# Side-chain changes in a minibinder against a stress-response A/B barrel protein

The target was a stress-response A/B barrel domain-containing protein from Verrucomicrobiae, possibly a single domain of it. Its site comprised two loops and the start of a strand.

Target sequence: MVHQLALYKLHPGVTEEILEEMIRRTRSLLLKVPEVMAVRSGRRIDPGSEWPFFVGLDFENRAKQRIFLDDAVHHKFLSDVIRPYTLEKMVLDYELEPGKNVKYS

Starting binder, 78 residues: SALRLIRDFEREARRVRSIEEGRRLAMRVLAELERSGSGIPPGFLAVSVQYVSSGRGKTRADLVRLARALLEAYRKAQ

Folding the sequences together gives this model.
């Protein structure tokens, strides 16, 4: 399983309300892509955080990730959420073992 | 050029002597970037206008941060 972690710096004009909408929009858009298995997005806890916004995505493998990167919905996500509101990004890809990082109840 | 306008904005922002002087400077620069076809995404410019006009982008440091954000957006559009 592949996990893509994207961290973003934000335009100084992004308010709490705009950030809430970015998080909601990220989830609603990216869950429409068949190759995307999970979407995580959130905001910093500490106001001084260098990376106040993140997006985490899960894919079955690298081939599915490449299909996502070319998807029209991904392009819409970039146009609607990323380009107006973000500055620098850091994107890291990881290998995950499915289900091994969860706690049992 | 858009690059020269943004670099001049950063320099001038460090020397503004009042909040209103800073606002007038920033609004003039943003209007010119939009008019001149800088390549900066329109939504990015719109957020910049909101930042300055809402009073959140008022200090010298705030305006320098905005100028650097505009420079990054300009370079990405090239």
């Amino acid at each position: 399983m592949v996990h893509q972690l994207a961290l973003y710096k934000l335009h100084p004009g992004v308010t709490e309300e705009i950030l809430e909408e970015m998080i909601r929009r990220t989830r609603s858009l990216l869950l429409k892509v068949p190759e995307v298995m999970a979407v995580r997005s959130g905001r910093r806890i500490d106001p001084g955080s260098e990376w106040p916004f993140f997006v985490g995505l899960d894919f079955e493998n690298r081939a599915k990730q490449r299909i996502f990167l070319d998807d029209a919905v991904h392009h819409k996500f970039l146009s609607d959420v990323i380009r107006p509101y973000t500055l620098e990004k850091m994107v890291l890809d990881y290998e995950l073992e499915p289900g091994k990082n969860v706690k049992y109840s | 050029s858009a690059l020269r306008l943004i670099r001049d904005f950063e320099r001038e922002a460090r020397r503004v002597r009042s909040i209103e002087e800073g606002r007038r400077l920033a609004m003039r620069v943003l209007a010119e970037l939009e008019r001149s076809g800088s390549g900066i995404p329109p939504g990015f410019l719109a957020v910049s206008v909101q930042y300055v006009s809402s009073g959140r982008g008022k200090t010298r440091a705030d305006l320098v941060r905005l100028a650097r954000a505009l420079l990054e957006a300009y370079r990405k559009a090239q």

On the target, one loop spanned His11 to Thr15, while the other ran from Arg83 to Thr86 and led into the strand residues Leu87 and Glu88. All structures and effects described here came from a prediction model, and real binding may differ. Each design was made from, and compared with, the current lead, initially the starting binder.

## 1. Phe44Asp

Phe44, in the binder's third helix, rested against target His11, Pro84 and Leu87. Changing it to aspartate was expected to reduce affinity greatly. No reliable bound structure emerged, probably because a small, charged side chain was a poor substitute for a ring on this largely nonpolar patch.

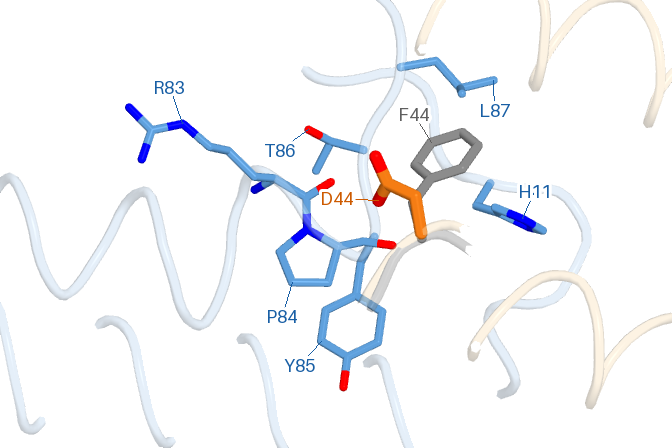
Phe44Asp, with the old side chain in gray, the new one in orange and target residues, including His11, Pro84 and Leu87, in blue. Throughout, dashed lines are the polar contacts of just the one model drawn; the description keeps to bonds found in a majority of the models.

## 2. Val47Ile + Ser48Asn + Lys76Arg

In the third helix, Val47 touched target His11, Gly13 and Tyr85, and Ser48 hydrogen-bonded to His11. Lys76, in the fourth, bonded to the target's Leu87 backbone. The calculation strongly disfavored this combination and left the binder's placement uncertain. Each change kept the chemical class but added bulk, suggesting a tight fit at one or more positions.

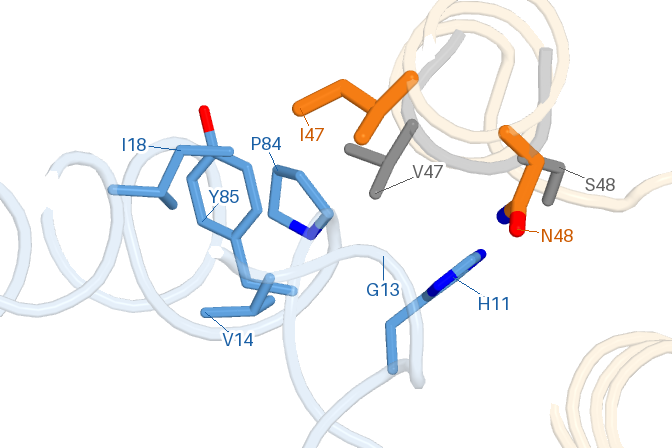
Val47Ile and Ser48Asn near target His11, Gly13 and Tyr85.

## 3. Leu66Arg

Leu66, in the fourth helix, only grazed target His11 and Pro12. Arginine here was predicted to be very harmful, and no convincing complex formed. Such faint contacts did not explain the result, although the leucine may have supported the binder's own fold.

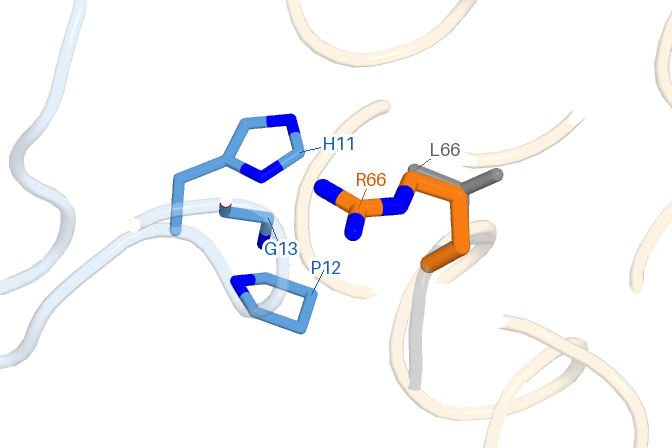
Leu66Arg near target His11, Pro12 and Gly13.

## 4. Phe44Ile + Tyr51Thr + Glu72Asp

Phe44 bridged the two target loops, and Tyr51, on the same helix, covered target Pro12 and Gly13. Glu72, in the fourth helix, touched target Leu87 and hydrogen-bonded to the Glu88 backbone. A large reduction in affinity was expected, and the binder could not be placed reliably. Removing two rings and shortening the acid plausibly left gaps, though no single change could be blamed.

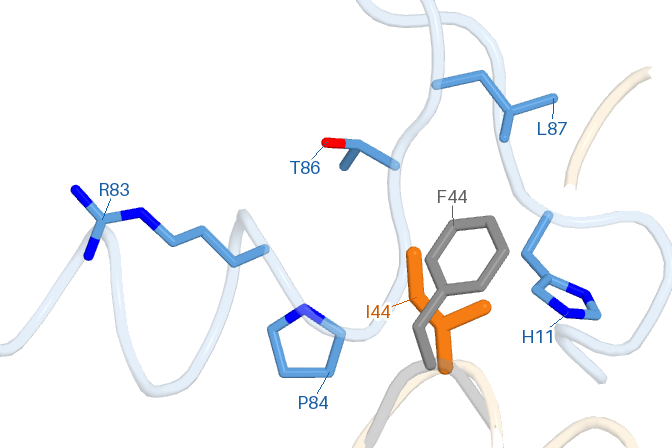
Phe44Ile beside target His11, Pro84 and Leu87.

## 5. Ser48Asn

This change altered only the serine that hydrogen-bonded to target His11. It was strongly disfavored by the calculation, which found no dependable binding arrangement. Asparagine can also form hydrogen bonds, but its larger amide probably did not fit where the hydroxyl had. This change alone could have accounted for the outcome of design 2.

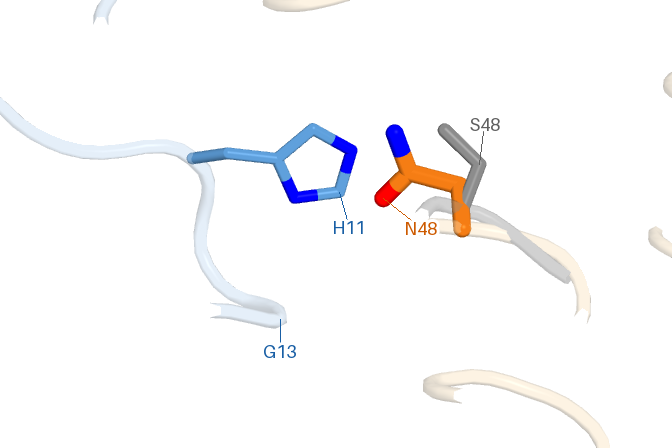
Ser48Asn with target His11 and Gly13.

## 6. Ala69Met

Ala69, in the fourth helix, lay against target Leu87. Methionine was expected to enhance affinity, and this design became the current lead. The longer, flexible side chain reached target Pro12 as well as Leu87. That added nonpolar contact apparently outweighed the loss of binder Glu72's contacts with target Leu87 and Glu88.

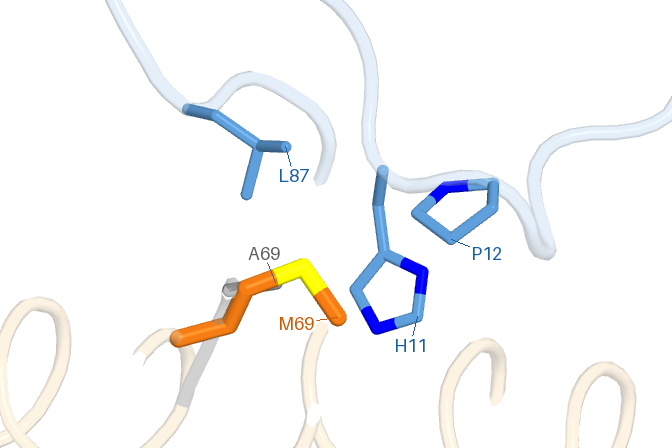
Ala69Met with target His11, Pro12 and Leu87.

## 7. Gly43Leu + Phe44Gly + Tyr51Val

In the current lead, Gly43 brushed target Pro84 and Tyr85, and Tyr51 touched His11 and Pro12. Phe44 kept its packing and shared a backbone-to-backbone hydrogen bond with target Pro84. Together the changes were predicted to be very harmful. The complex became uncertain, suggesting that a neighboring leucine could not make up for two missing rings, or was itself in the way.

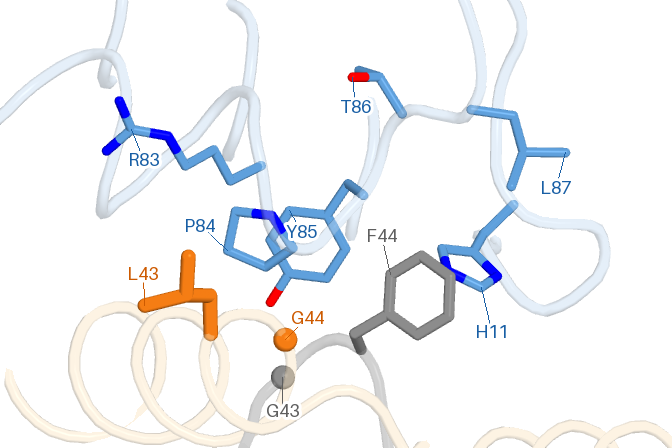
Phe44Gly and Gly43Leu near target His11, Pro84, Tyr85 and Leu87.

## 8. Met69Ala + Glu72Ile + Lys76Arg

Met69 touched target Pro12 and Leu87, Glu72 had no persistent partner, and Lys76 bonded to the Leu87 backbone. The calculation favored this design, and all three changes were carried into the current lead.

The restored Ala69 touched only Leu87, Ile72 packed against that same target leucine, and Arg76 bonded to the backbone of both Thr86 and Leu87. Isoleucine probably suited a nonpolar neighbor better than glutamate had, while arginine offered more hydrogen-bond donors than lysine. Their individual contributions were not separated.

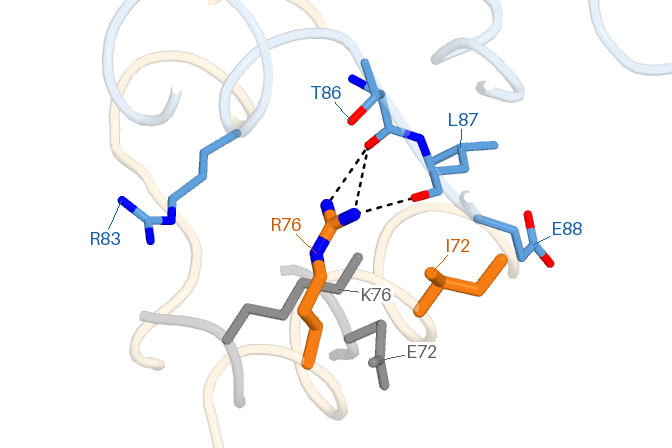
Lys76Arg and Glu72Ile beside target Thr86, Leu87 and Glu88.

## 9. Tyr51Asn

Tyr51 lay across target Pro12 and Gly13. With asparagine in its place, affinity was expected to fall sharply. Asn51 reached only Gly13, and binder Pro41 lost its contact with target Arg83. A broad ring seemed better able than a short amide to cover the proline and adjoining backbone.

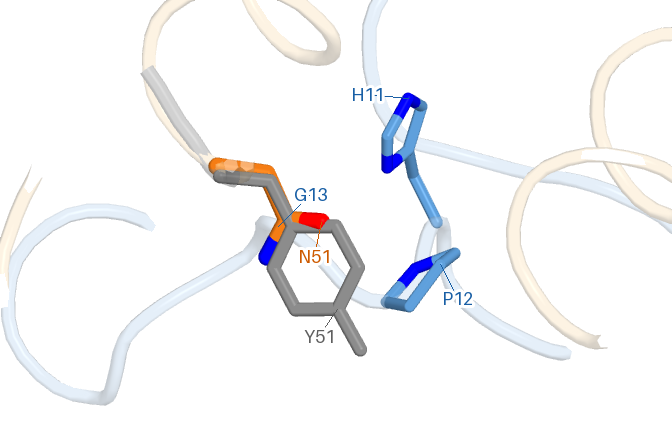
Tyr51Asn with target His11, Pro12 and Gly13.

## 10. Arg56Gln

Arg56, in a binder loop, hydrogen-bonded to the backbone of target Pro12 and Gly13 and leaned on Gly13. Glutamine was predicted to be harmless but offered no clear gain, so the current lead was kept. Gln56 made only glancing contact with target Gly13 and Thr15, implying that the arginine's bonds contributed little, perhaps because water competed for them.

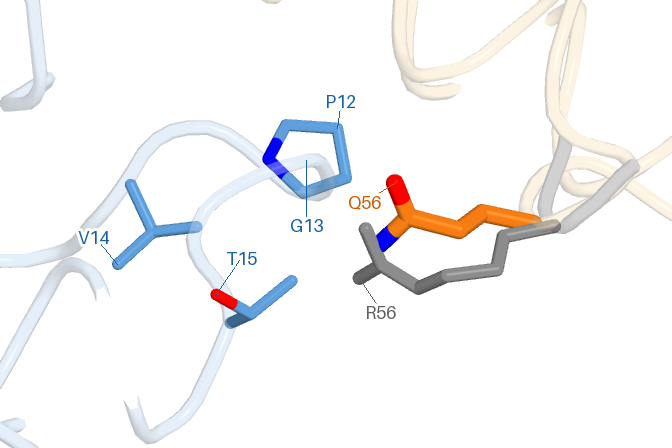
Arg56Gln near target Pro12, Gly13 and Thr15.

## 11. Phe44Asn

Phe44 still sat among target His11, Pro84 and Leu87. Asparagine was disfavored by the calculation. It touched Pro84 and bonded to its backbone but no longer packed against the other two residues. Elsewhere, binder Ala69 lost contact with Leu87, while Pro41 gained contact with Pro84 and Arg76 gained a bond to Thr86. These additions may have partly offset the missing ring.

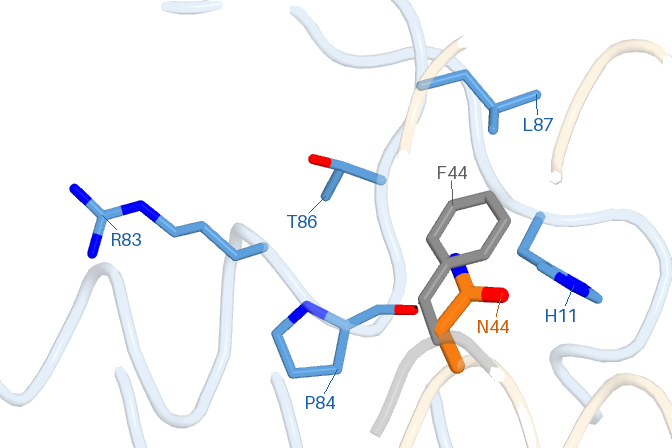
Phe44Asn among target His11, Pro84 and Leu87.

## 12. Pro41Asp

Pro41, in a binder loop, rested on target Arg83. Aspartate left the expected affinity about the same and was not carried forward. Asp41 also touched Arg83, but placing opposite charges together brought no evident benefit, possibly because the position was exposed to solvent.

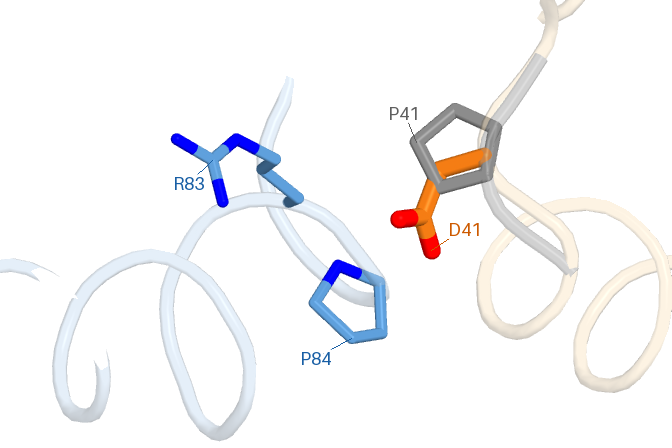
Pro41Asp beside target Arg83 and Pro84.

## 13. Phe44Tyr + Val47Asn + Ile72Ser

Phe44 and Val47 each contacted both target loops, and Ile72 met target Leu87. The calculation weighed heavily against this design and gave no trustworthy complex. Every change put a polar group into a nonpolar contact, where it would probably shed water without finding a new partner.

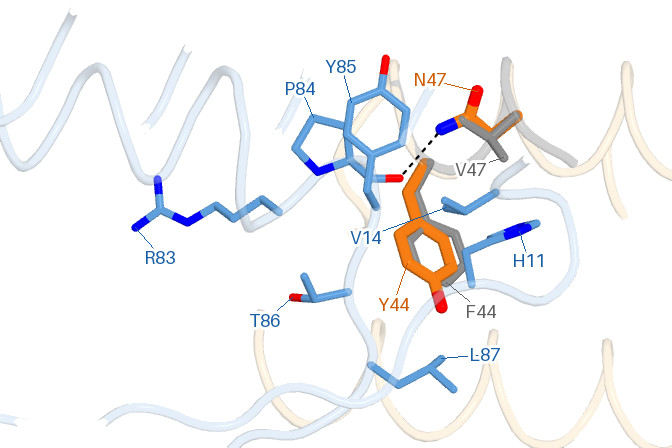
Phe44Tyr and Val47Asn with target His11, Pro84, Tyr85 and Leu87.

## 14. Arg56Val + Arg65Val + Ile72Leu

Arg56 bonded to the backbone of target Pro12 and Gly13, while in the fourth helix Arg65 touched Pro12 and Ile72 touched Leu87. These changes were expected to reduce affinity. Val56 had no lasting target contact, whereas Val65 and Leu72 kept their partners. Because Arg56 had appeared dispensable in design 10, altered packing or valine's low helix preference may have mattered, but the contacts did not settle the cause.

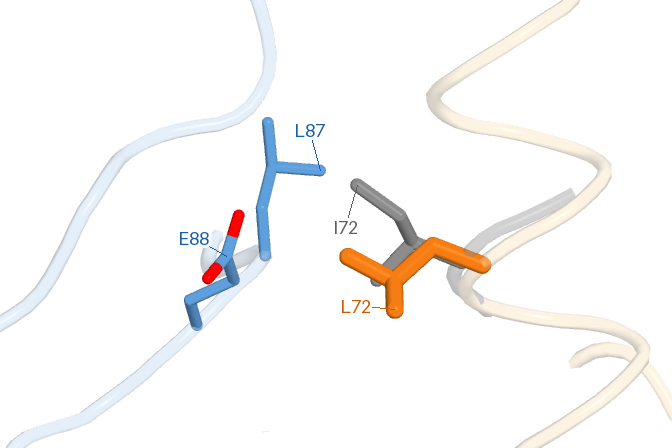
Ile72Leu beside target Leu87 and Glu88.

## 15. Phe44Tyr

This change added one hydroxyl to the ring that contacted target His11, Pro84 and Leu87. The predicted harm was large. Tyr44 kept His11 and Pro84, but both it and binder Ala69 lost Leu87, and binder Pro41 lost Arg83. The hydroxyl probably lacked room and shifted the binder, so an aromatic ring alone did not appear sufficient.

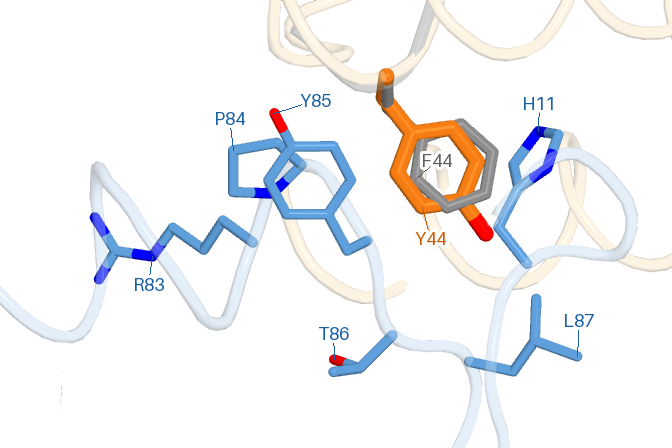
Phe44Tyr among target His11, Pro84 and Leu87.

## 16. Tyr51Arg

Arginine replaced the tyrosine covering target Pro12 and Gly13. The calculation strongly disfavored the change and could not position the binder with confidence. Like the result with asparagine, this suggested a need for the aromatic face, which a long, charged side chain did not supply.

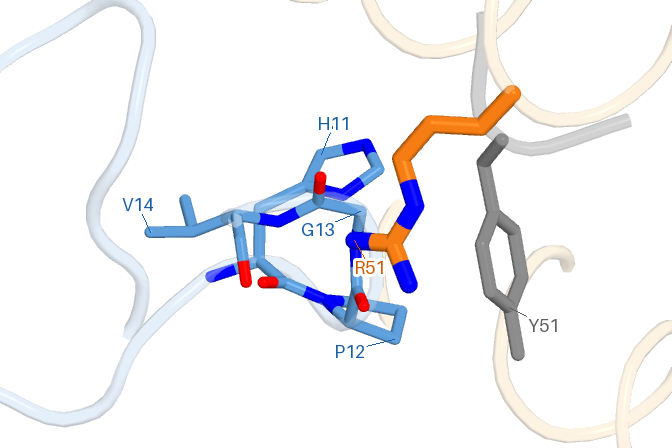
Tyr51Arg near target His11, Pro12 and Gly13.

## 17. Arg56Glu + Arg65Ile + Arg76Thr

Arg56 and Arg65 engaged the target loop around Pro12, and Arg76 bonded to the backbone of Thr86 and Leu87. Replacing all three was predicted to be harmful. Glu56 found no stable partner, Ile65 retained Pro12, and Thr76 only skimmed Leu87. Binder Ser48 gained a backbone hydrogen bond to His11, and Ala69 reached Pro12. Threonine's short reach was a plausible cause, although the loss of positive charge or the other changes could have contributed.

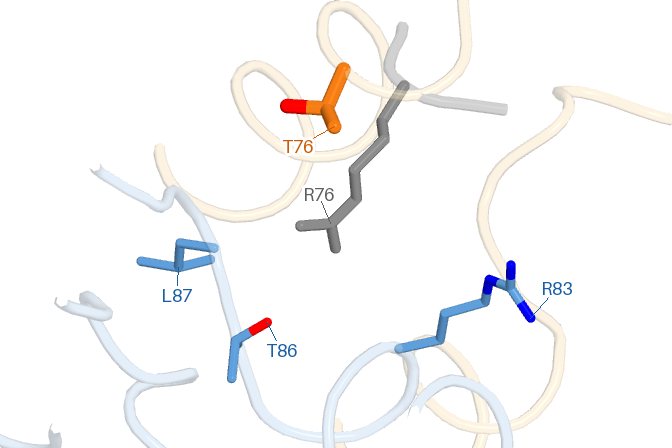
Arg76Thr near target Arg83, Thr86 and Leu87.

## The final design

The best design overall was design 8, which differed from the start by Glu72Ile + Lys76Arg. The calculation strongly favored it over the starting binder and modelled its interface with confidence.

Final sequence: SALRLIRDFEREARRVRSIEEGRRLAMRVLAELERSGSGIPPGFLAVSVQYVSSGRGKTRADLVRLARALLIAYRRAQ

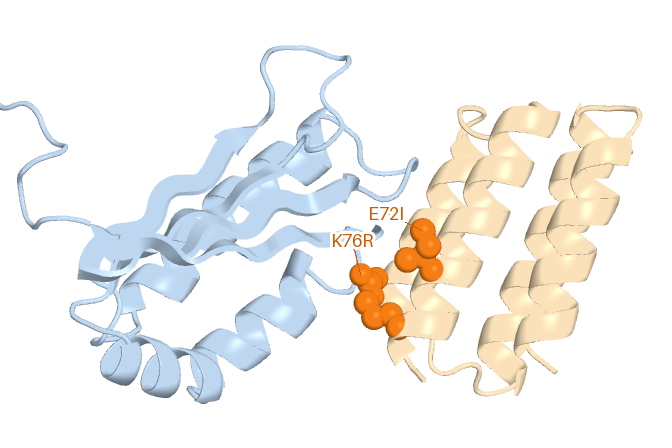
The final complex, with the target in pale blue, the binder in pale orange and the side chains from Glu72Ile + Lys76Arg as orange spheres.

## What the predictions favored

The predictions favored a closely fitted third helix on the binder. This meant phenylalanine at 44 against target His11, Pro84 and Leu87, a small hydroxyl at 48 bonding to His11, and an aromatic ring at 51 over Pro12 and Gly13. Binder Val47 added nonpolar contact with both loops, though it was never changed alone.

On the fourth helix, the favored designs placed nonpolar side chains against target Leu87: alanine or methionine at 69 and, in the best design, isoleucine at 72. That isoleucine came with arginine at 76, a donor long enough to reach the target backbone at Thr86 and Leu87. Binder loop positions 41 and 56 each tolerated the one change tested alone.

The predictions argued against polar or charged groups at 44, even a single hydroxyl, as well as a bulkier amide at 48, loss of the ring at 51, and arginine in place of Leu66.